A lone lysine stands among the threonines, isoleucines and glycines of a patch of strands and loops on the target, an autotransporter outer membrane beta-barrel domain-containing protein from Yersinia frederiksenii. The binder is a nanobody. The structures and binding effects described here may be plausible, but all are computed and none is measured.

Target sequence, possibly a single domain: TTVNGGTLKAGADNVFSASSDYITQAGGSLDLDGYHQTLQSLNNGGAVNFGGIGGNTLTITGDYTGNNGLLNINSVLEDDGSVTDKLIIAGNTAGNTFVQVNNLGGSGAQTLNGIELITVGGVSEGEFTQQGRIAAGAYDYYLQRGAGSNAANWYLSNAIPTETPEVPGEPSPPRVERPEASGYSANLAAANNLFV

Starting nanobody: QVQLVESGGGLVQAGGSLRLSCAASGYTLSIGLYGWYRQAPGKERELVAGILVDIGHTYYADSVKGRFTISRDNAKNTVYLQMNSLKPEDTAVYYCAAIDLLRGGAIYWGQGTQVTVSS

This is the structural model for those sequences.
Amino acid sequence: TTVNGGTLKAGADNVFSASSDYITQAGGSLDLDGYHQTLQSLNNGGAVNFGGIGGNTLTITGDYTGNNGLLNINSVLEDDGSVTDKLIIAGNTAGNTFVQVNNLGGSGAQTLNGIELITVGGVSEGEFTQQGRIAAGAYDYYLQRGAGSNAANWYLSNAIPTETPEVPGEPSPPRVERPEASGYSANLAAANNLFV
Amino acid sequence: QVQLVESGGGLVQAGGSLRLSCAASGYTLSIGLYGWYRQAPGKERELVAGILVDIGHTYYADSVKGRFTISRDNAKNTVYLQMNSLKPEDTAVYYCAAIDLLRGGAIYWGQGTQVTVSS
Repeated sequence: TTVNGGTLKAGADNVFSASSDYITQAGGSLDLDGYHQTLQSLNNGGAVNFGGIGGNTLTITGDYTGNNGLLNINSVLEDDGSVTDKLIIAGNTAGNTFVQVNNLGGSGAQTLNGIELITVGGVSEGEFTQQGRIAAGAYDYYLQRGAGSNAANWYLSNAIPTETPEVPGEPSPPRVERPEASGYSANLAAANNLFV
Repeated sequence: QVQLVESGGGLVQAGGSLRLSCAASGYTLSIGLYGWYRQAPGKERELVAGILVDIGHTYYADSVKGRFTISRDNAKNTVYLQMNSLKPEDTAVYYCAAIDLLRGGAIYWGQGTQVTVSS
């Protein structure tokens, strides 16, 4: 199924085909409209819009390829347990996808491991690039890969995953807060392990 | 919480067969995806086969299509991977995974079982 200039919109859970391959092209969009859907594969060169109030999943039973398309995710931004839309890919990822996250009234809170947005079961060579600022309360969130065994997956975090050996008295991985709270923003963007 | 325990791995000659089992304990996924993955030395983990438990839809990687069959036994809360016509390139640690589509998409992993195919 190819969406090349219009919108394919879900009207209920699981009305798209779990055995079908989907392609969005520039100008086309796949609107989940707040429903859960499962597809066999997705090549995203257009837009995928979750809609709704957060907490919905799009599952790809095979591979996901980003062709510089957009992924619009809704989250209620809090700590690691935040209610959020999620993309689940059982197979491999490739290419690049721009990810926009809309905060639906979350107050913000410190994350530890991050809010899991994108889960990849296979080879995680695809890149998911944050589009725009993601903020709630006093916190700026950043889209980044997880650490260690979670490196295939993607998280919203106000902490930077690290493999730094644990030292008594040393805090958890460094956090990134809004520039006025953490000083000069250029240093914050460039520094690993910078505390906030 | 789903716990997954794999069994059935071992050493087999090329051309032979093995059946892997993945027993789920705790709770049965009512809507979910079970998958078999493998990771050979020096390679990335790859999805080999999957099954959507609610509709029975199956997926197979091209490298195993026609040789491997995924199936389930709901009474035993177990998913199987029947592996026929095994080749040395099938040598890997095989992992069972479950994706709970109702609980935000977490992937639950088993500990893996070694399959070694001798030439």

Residues are numbered sequentially along each chain, with no antibody numbering scheme. Every substitution is in the binder, and each variant is compared with the parent sequence, the best design so far.

Binder Ile55, in CDR2, has no steady contact with the target. Will Ile55Gly let the binder engage the target more strongly?

Prediction: Yes, more strongly, and this variant becomes the parent sequence. The glycine makes no steady contact either, while binder Ile99 and Ile107 lose their packing against target Ile88 and Thr119. The contacts do not explain the gain, though shedding an unused hydrophobic side chain may let the loop settle differently.

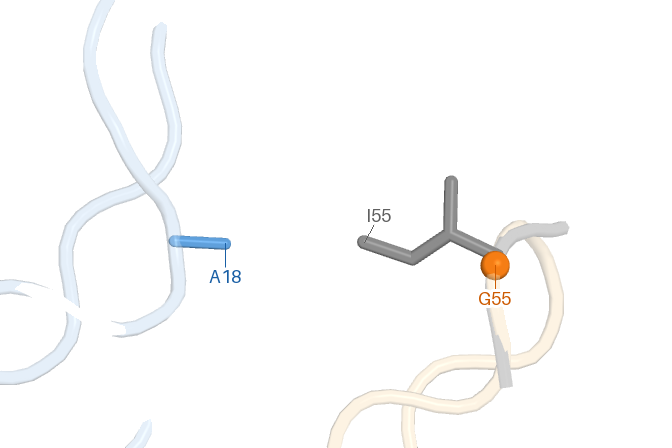
Ile55Gly near target Ala18, with the old side chain in gray, the new residue in orange and target residues in blue. Throughout, dashed lines are the polar contacts of just the one model drawn; the text goes by what most predictions agree on, which may be fewer bonds.

Binder Leu101, in CDR3, rests against Thr59 on a target strand. What is the verdict on Leu101Phe: a help, a hindrance, or neither?

Prediction: A serious hindrance, so the parent sequence stays. No reliable binding arrangement emerges. The larger, rigid ring may be hard to accommodate with the loops as they stand in this parent.

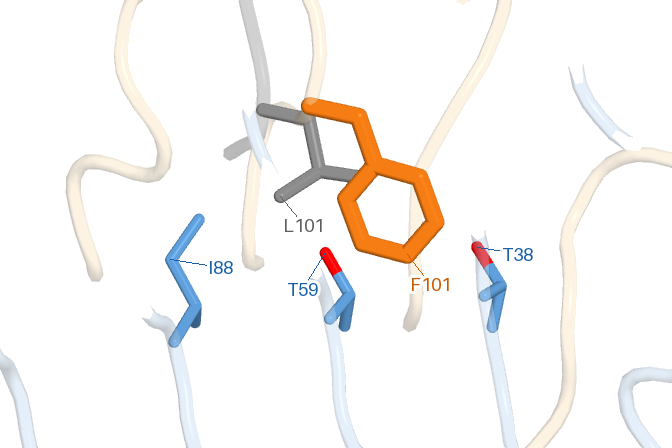
Leu101Phe with target Thr38, Thr59 and Ile88.

Binder Leu52, in CDR2, lies against target Thr38 and Thr61. Should we expect Leu52Tyr to leave binding intact, or change it?

Prediction: Change it, much for the worse, and Leu52 is kept. The variant finds no convincing placement on the target. A long aromatic side chain with a polar tip probably fits poorly in the space leucine fills.

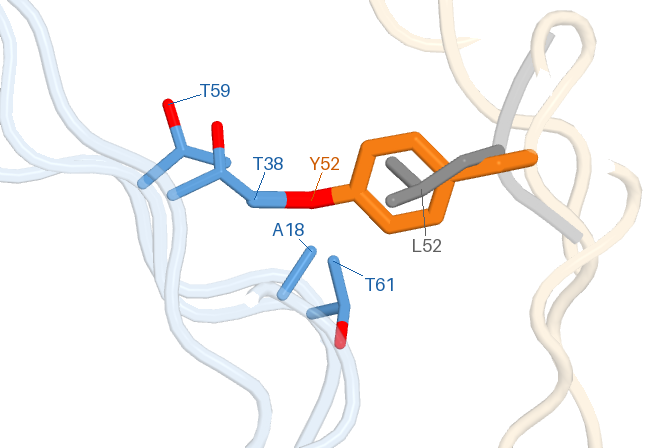
Leu52Tyr with target Ala18, Thr38, Thr59 and Thr61.

Binder Ile107, in CDR3, only grazes target Val120 and Gly121. What happens to binding if we go with Ile107Leu?

Prediction: Binding gets much weaker, and the substitution is dropped. The leucine just brushes Gly121, and binder Ile99 regains its contact with target Ile88. Such small changes hardly account for the loss. Isoleucine branches next to the backbone and favors extended conformations, which may help hold CDR3 in shape.

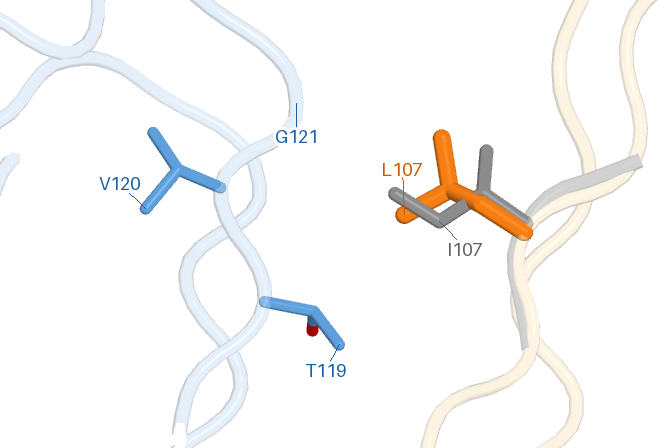
Ile107Leu with target Thr119, Val120 and Gly121.

Binder Ile99, in CDR3, sits against target Ala90. Will Ile99Met give the binder a stronger hold?

Prediction: No, a weaker one, so isoleucine stays. Methionine reaches target Ile88 as well as Ala90, but the extra reach does not pay. One possible cost is that its flexible chain must be ordered on binding, whereas isoleucine is already fairly constrained.

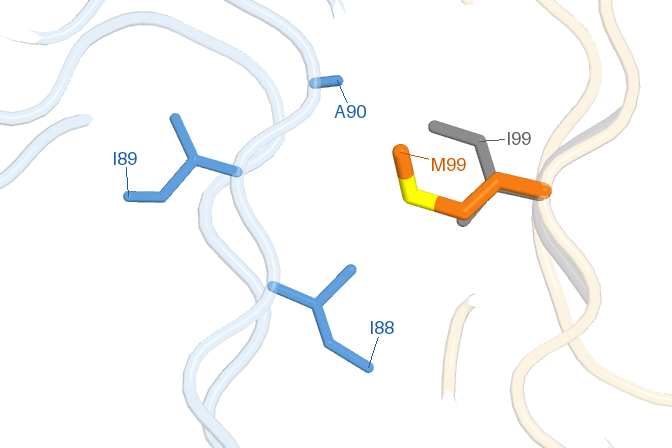
Ile99Met with target Ile88, Ile89 and Ala90.

Binder Tyr59, in CDR2, leans on target Gln40 and Gly62, while binder Gly104, in CDR3, hydrogen-bonds through its backbone to target Lys86. Are Tyr59Val and Gly104Asn together a help, a hindrance, or neither?

Prediction: A major hindrance, and neither is carried forward. Valine keeps the Gln40 contact but loses Gly62. Asparagine preserves the backbone bond and also packs against Lys86. Losing the broad tyrosine ring could be costly, but the paired result cannot be assigned to either substitution.

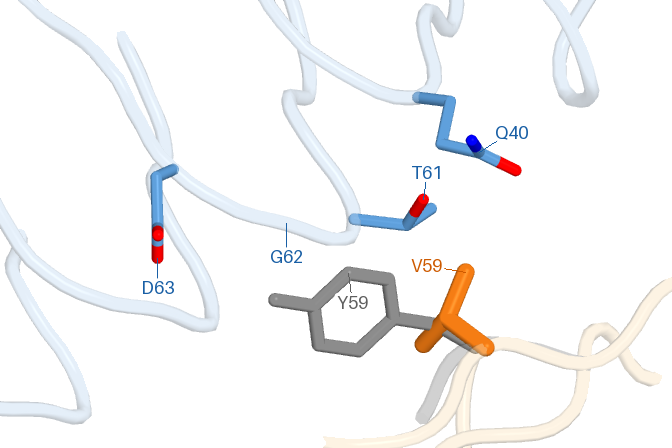
Tyr59Val with target Gln40, Thr61, Gly62 and Asp63.

Binder Gly105, in CDR3, makes only glancing contact with target Ile88 and Thr119. Should we expect Gly105Val to preserve binding, or change it?

Prediction: Change it, greatly for the worse, so the parent sequence stands. The complex has no dependable modelled arrangement. The loop may pass too close to the target to admit a side chain, or may need a bend that glycine adopts most easily.

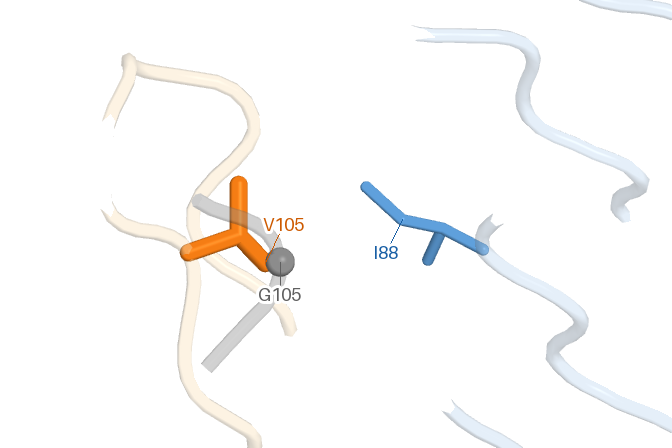
Gly105Val laid onto the parent's pose, beside target Ile88.

Binder Leu102, in CDR3, has no lasting contact with the target. What happens to binding with Leu102Gly?

Prediction: It improves, and Gly102 joins the parent sequence. The glycine backbone hydrogen-bonds to target Thr57. Binder His57 gains a hydrogen bond to target Gln40, and binder Arg103 and Ile107 settle against target Gly55 and Ile88, respectively. Meanwhile, binder Leu52 leaves target Thr38 and Thr61, and binder Tyr59 leaves Gln40. Removing the side chain probably lets CDR3 bring its backbone closer to the target strand.

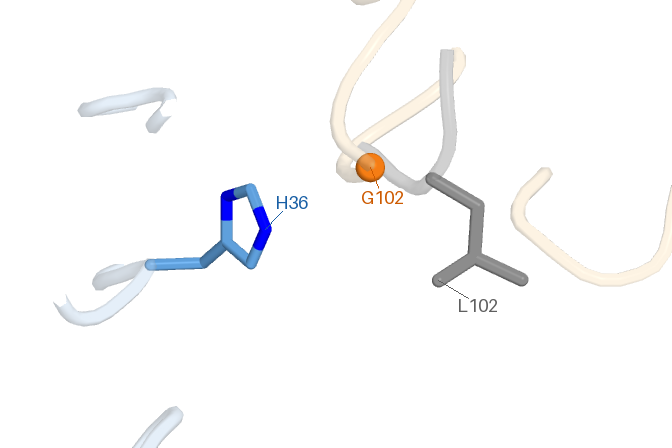
Leu102Gly near target His36, with the old binder laid onto the new pose.

In this parent, binder Gly104 only skims target Lys86. Will Gly104Glu let the binder engage the target more strongly?

Prediction: Yes, more strongly, and Glu104 is carried forward. Its backbone hydrogen-bonds to target Thr57 and Lys86. Binder Glu44 gains a bond to the backbone of target Ser124, and binder Leu52 and Leu101 meet target Ala18 and Thr38, respectively. Binder Gly102 loses its bond to Thr57, and binder Ile99 and Arg103 lose packing contacts. A negative charge should suit the neighborhood of a lysine, but no salt bridge appears, so the benefit may come from how the backbone is positioned.

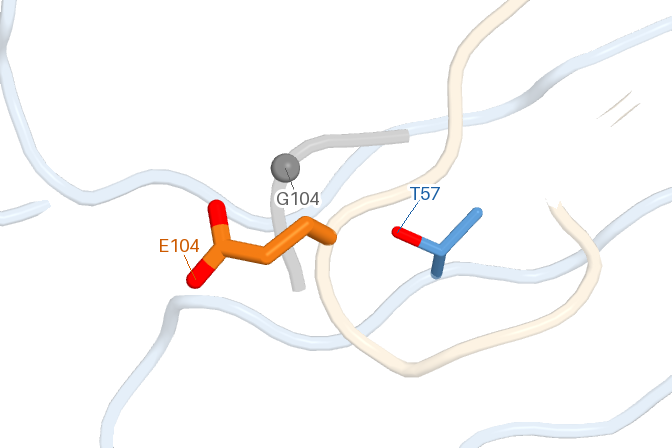
Gly104Glu with target Thr57.

Binder Leu52 now rests on Ala18, in a target loop. What is the verdict on Leu52Gly: a help, a hindrance, or neither?

Prediction: A severe hindrance, and leucine remains. No trustworthy docking arrangement is found. Removing the side chain may leave a gap at the interface or deprive the neighboring binder loops of support.

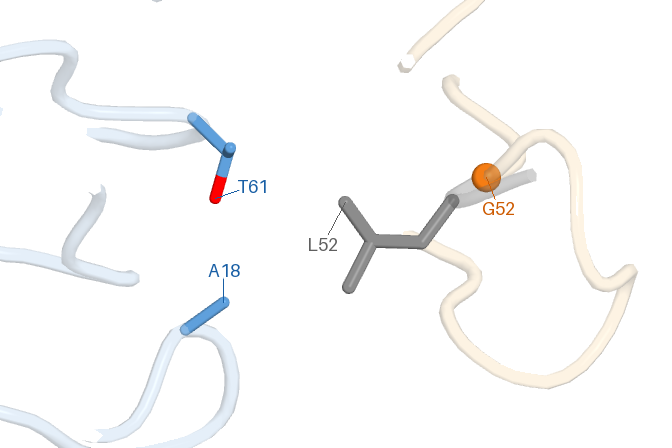
Leu52Gly with target Ala18 and Thr61.

Starting from the same contact between binder Leu52 and target Ala18, should we expect Leu52Ile to leave binding intact, or change it?

Prediction: Change it, much for the worse, so it is set aside. Isoleucine lies against target Thr61 instead. Binder Ile99 recovers target Ala90, but binder Leu101 loses Thr38, and framework Glu44 and Arg45 lose hydrogen bonds to target Ser124 and Val123. Since the two side chains are the same size, shape seems to matter here.

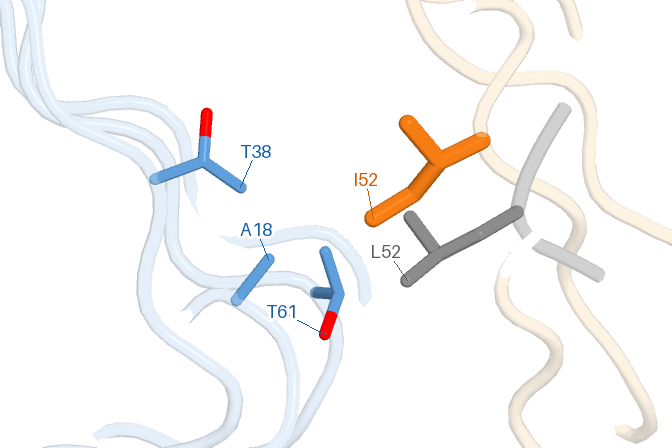
Leu52Ile with target Ala18, Thr38 and Thr61.

Binder Gly102 now lightly touches target His36 and Thr57. What happens to binding if we go with Gly102Leu?

Prediction: Binding gets far weaker, and glycine is retained. The restored leucine finds no steady partner, and the binder shifts on the target. Binder Ile99 picks up target Ile88 and Ala90, but the same two framework bonds disappear, along with the contact between binder Leu52 and target Ala18. Glycine is thus favored over leucine in two backgrounds, probably because bulk here disturbs the seating of CDR3.

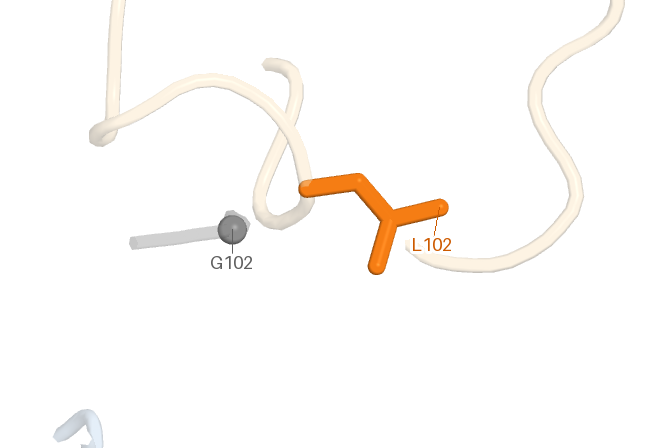
Gly102Leu, with the old binder laid onto the new pose and no target residue close enough to be drawn.

Binder Leu52 still sits against target Ala18 in the parent sequence. Will Leu52Val strengthen the binder's hold?

Prediction: No, it weakens it greatly, and the parent is unchanged. Valine scarcely reaches target Thr61. Binder Ile99 gains target Ile88, but binder Leu101 loses Thr38, and binder Arg103 loses both its packing on target His36 and its bond to the backbone of target Gly34. Tyrosine, glycine, isoleucine and valine all fare badly here, suggesting that leucine's particular length and branching are needed.

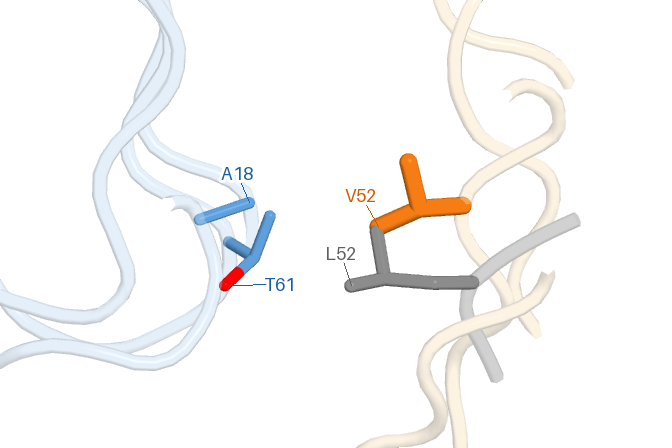
Leu52Val with target Ala18 and Thr61.

Binder His57, in CDR2, packs against target Ser19 and hydrogen-bonds to Gln40, while binder Leu101 lies across target Thr38 and Thr59. Are His57Thr and Leu101Phe together a help, a hindrance, or neither?

Prediction: A help, and both enter the parent sequence. The binder's new threonine has no steady target contact, while Phe101 covers Thr38 and Thr59, whose methyl groups can suit an aromatic ring. Binder Ile99 regains target Ala90, and binder Gly102 again bonds to target Thr57. The framework bonds to target Ser124 and Val123 are lost, as is the contact between binder Leu47 and target Gly91. Leu101Phe alone fared badly in an earlier parent, so its effect appears to depend on context. His57Thr or the intervening CDR3 changes may make room for the ring, but neither member of the pair can be credited alone.

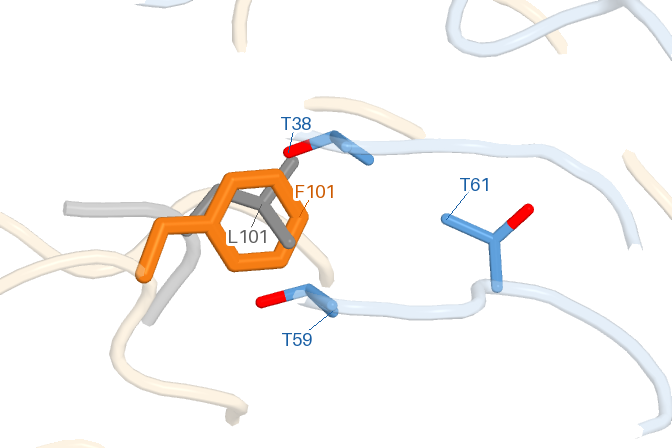
Leu101Phe with target Thr38, Thr59 and Thr61.

Binder Gly105 now brushes target Thr57, Lys86, Ile88, Glu116 and Thr119. Should we expect Gly105Asn to leave binding intact, or change it?

Prediction: Change it, sharply for the worse, so glycine stays. The variant has no credible placement on the target. Polar asparagine fares as badly as hydrophobic valine, which points to limited space or backbone geometry as the constraint.

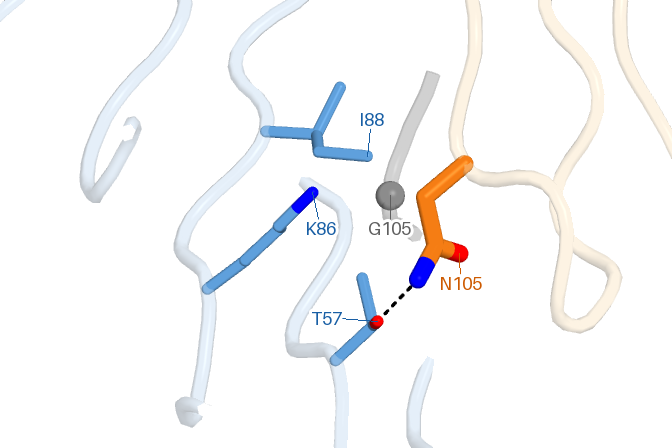
Gly105Asn with target Thr57, Lys86 and Ile88.

The best design overall carries Ile55Gly, His57Thr, Leu101Phe, Leu102Gly and Gly104Glu. It is predicted to bind far better than the starting nanobody, with a confidently modelled interface.

Final nanobody: QVQLVESGGGLVQAGGSLRLSCAASGYTLSIGLYGWYRQAPGKERELVAGILVDGGTTYYADSVKGRFTISRDNAKNTVYLQMNSLKPEDTAVYYCAAIDFGREGAIYWGQGTQVTVSS

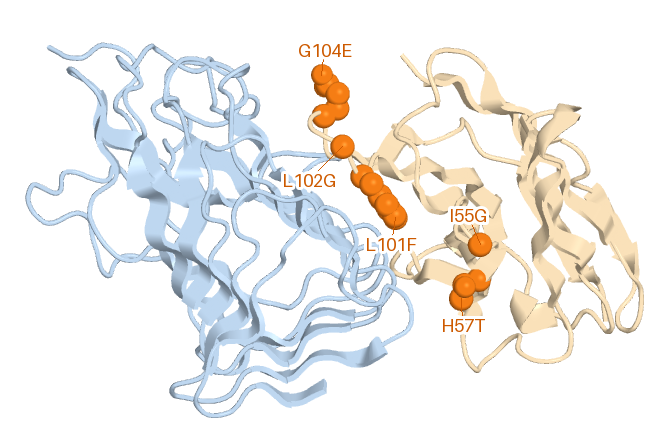
The whole final complex, with the target in pale blue, the binder in pale orange and side chains that differ from the start as orange spheres.

Against this target, the predictions favor a CDR3 that combines hydrophobic packing with backbone hydrogen bonds. Binder Ile99 covers target Ala90, Ile107 covers Ile88 and Thr119, and Phe101, in its final context, covers Thr38 and Thr59. The backbones of binder Gly102 and Glu104 bond to target Thr57 and Lys86. Glycine is preferred at binder positions 55, 102 and 105, and leucine at 52, even though Leu52 is not among the final contacts.

The rest of the modelled interface comes from binder residues that are never varied here. CDR1 Leu33 meets target Thr61. In the framework, Tyr37 and Arg45 bond to the backbones of target Ala90 and Gly121, and Tyr37, Leu47 and Trp109 supply aromatic and aliphatic packing over those same target residues. Binder Glu44 rests on target Val123, although it lies near the like charge of target Glu125.

The predictions argue against adding bulk at binder positions 102 and 105, and against seemingly conservative swaps of Leu52, Ile99 or Ile107. They favor hydrophobic side chains of the appropriate shape, on a loop that can bring its backbone close to the target's strands.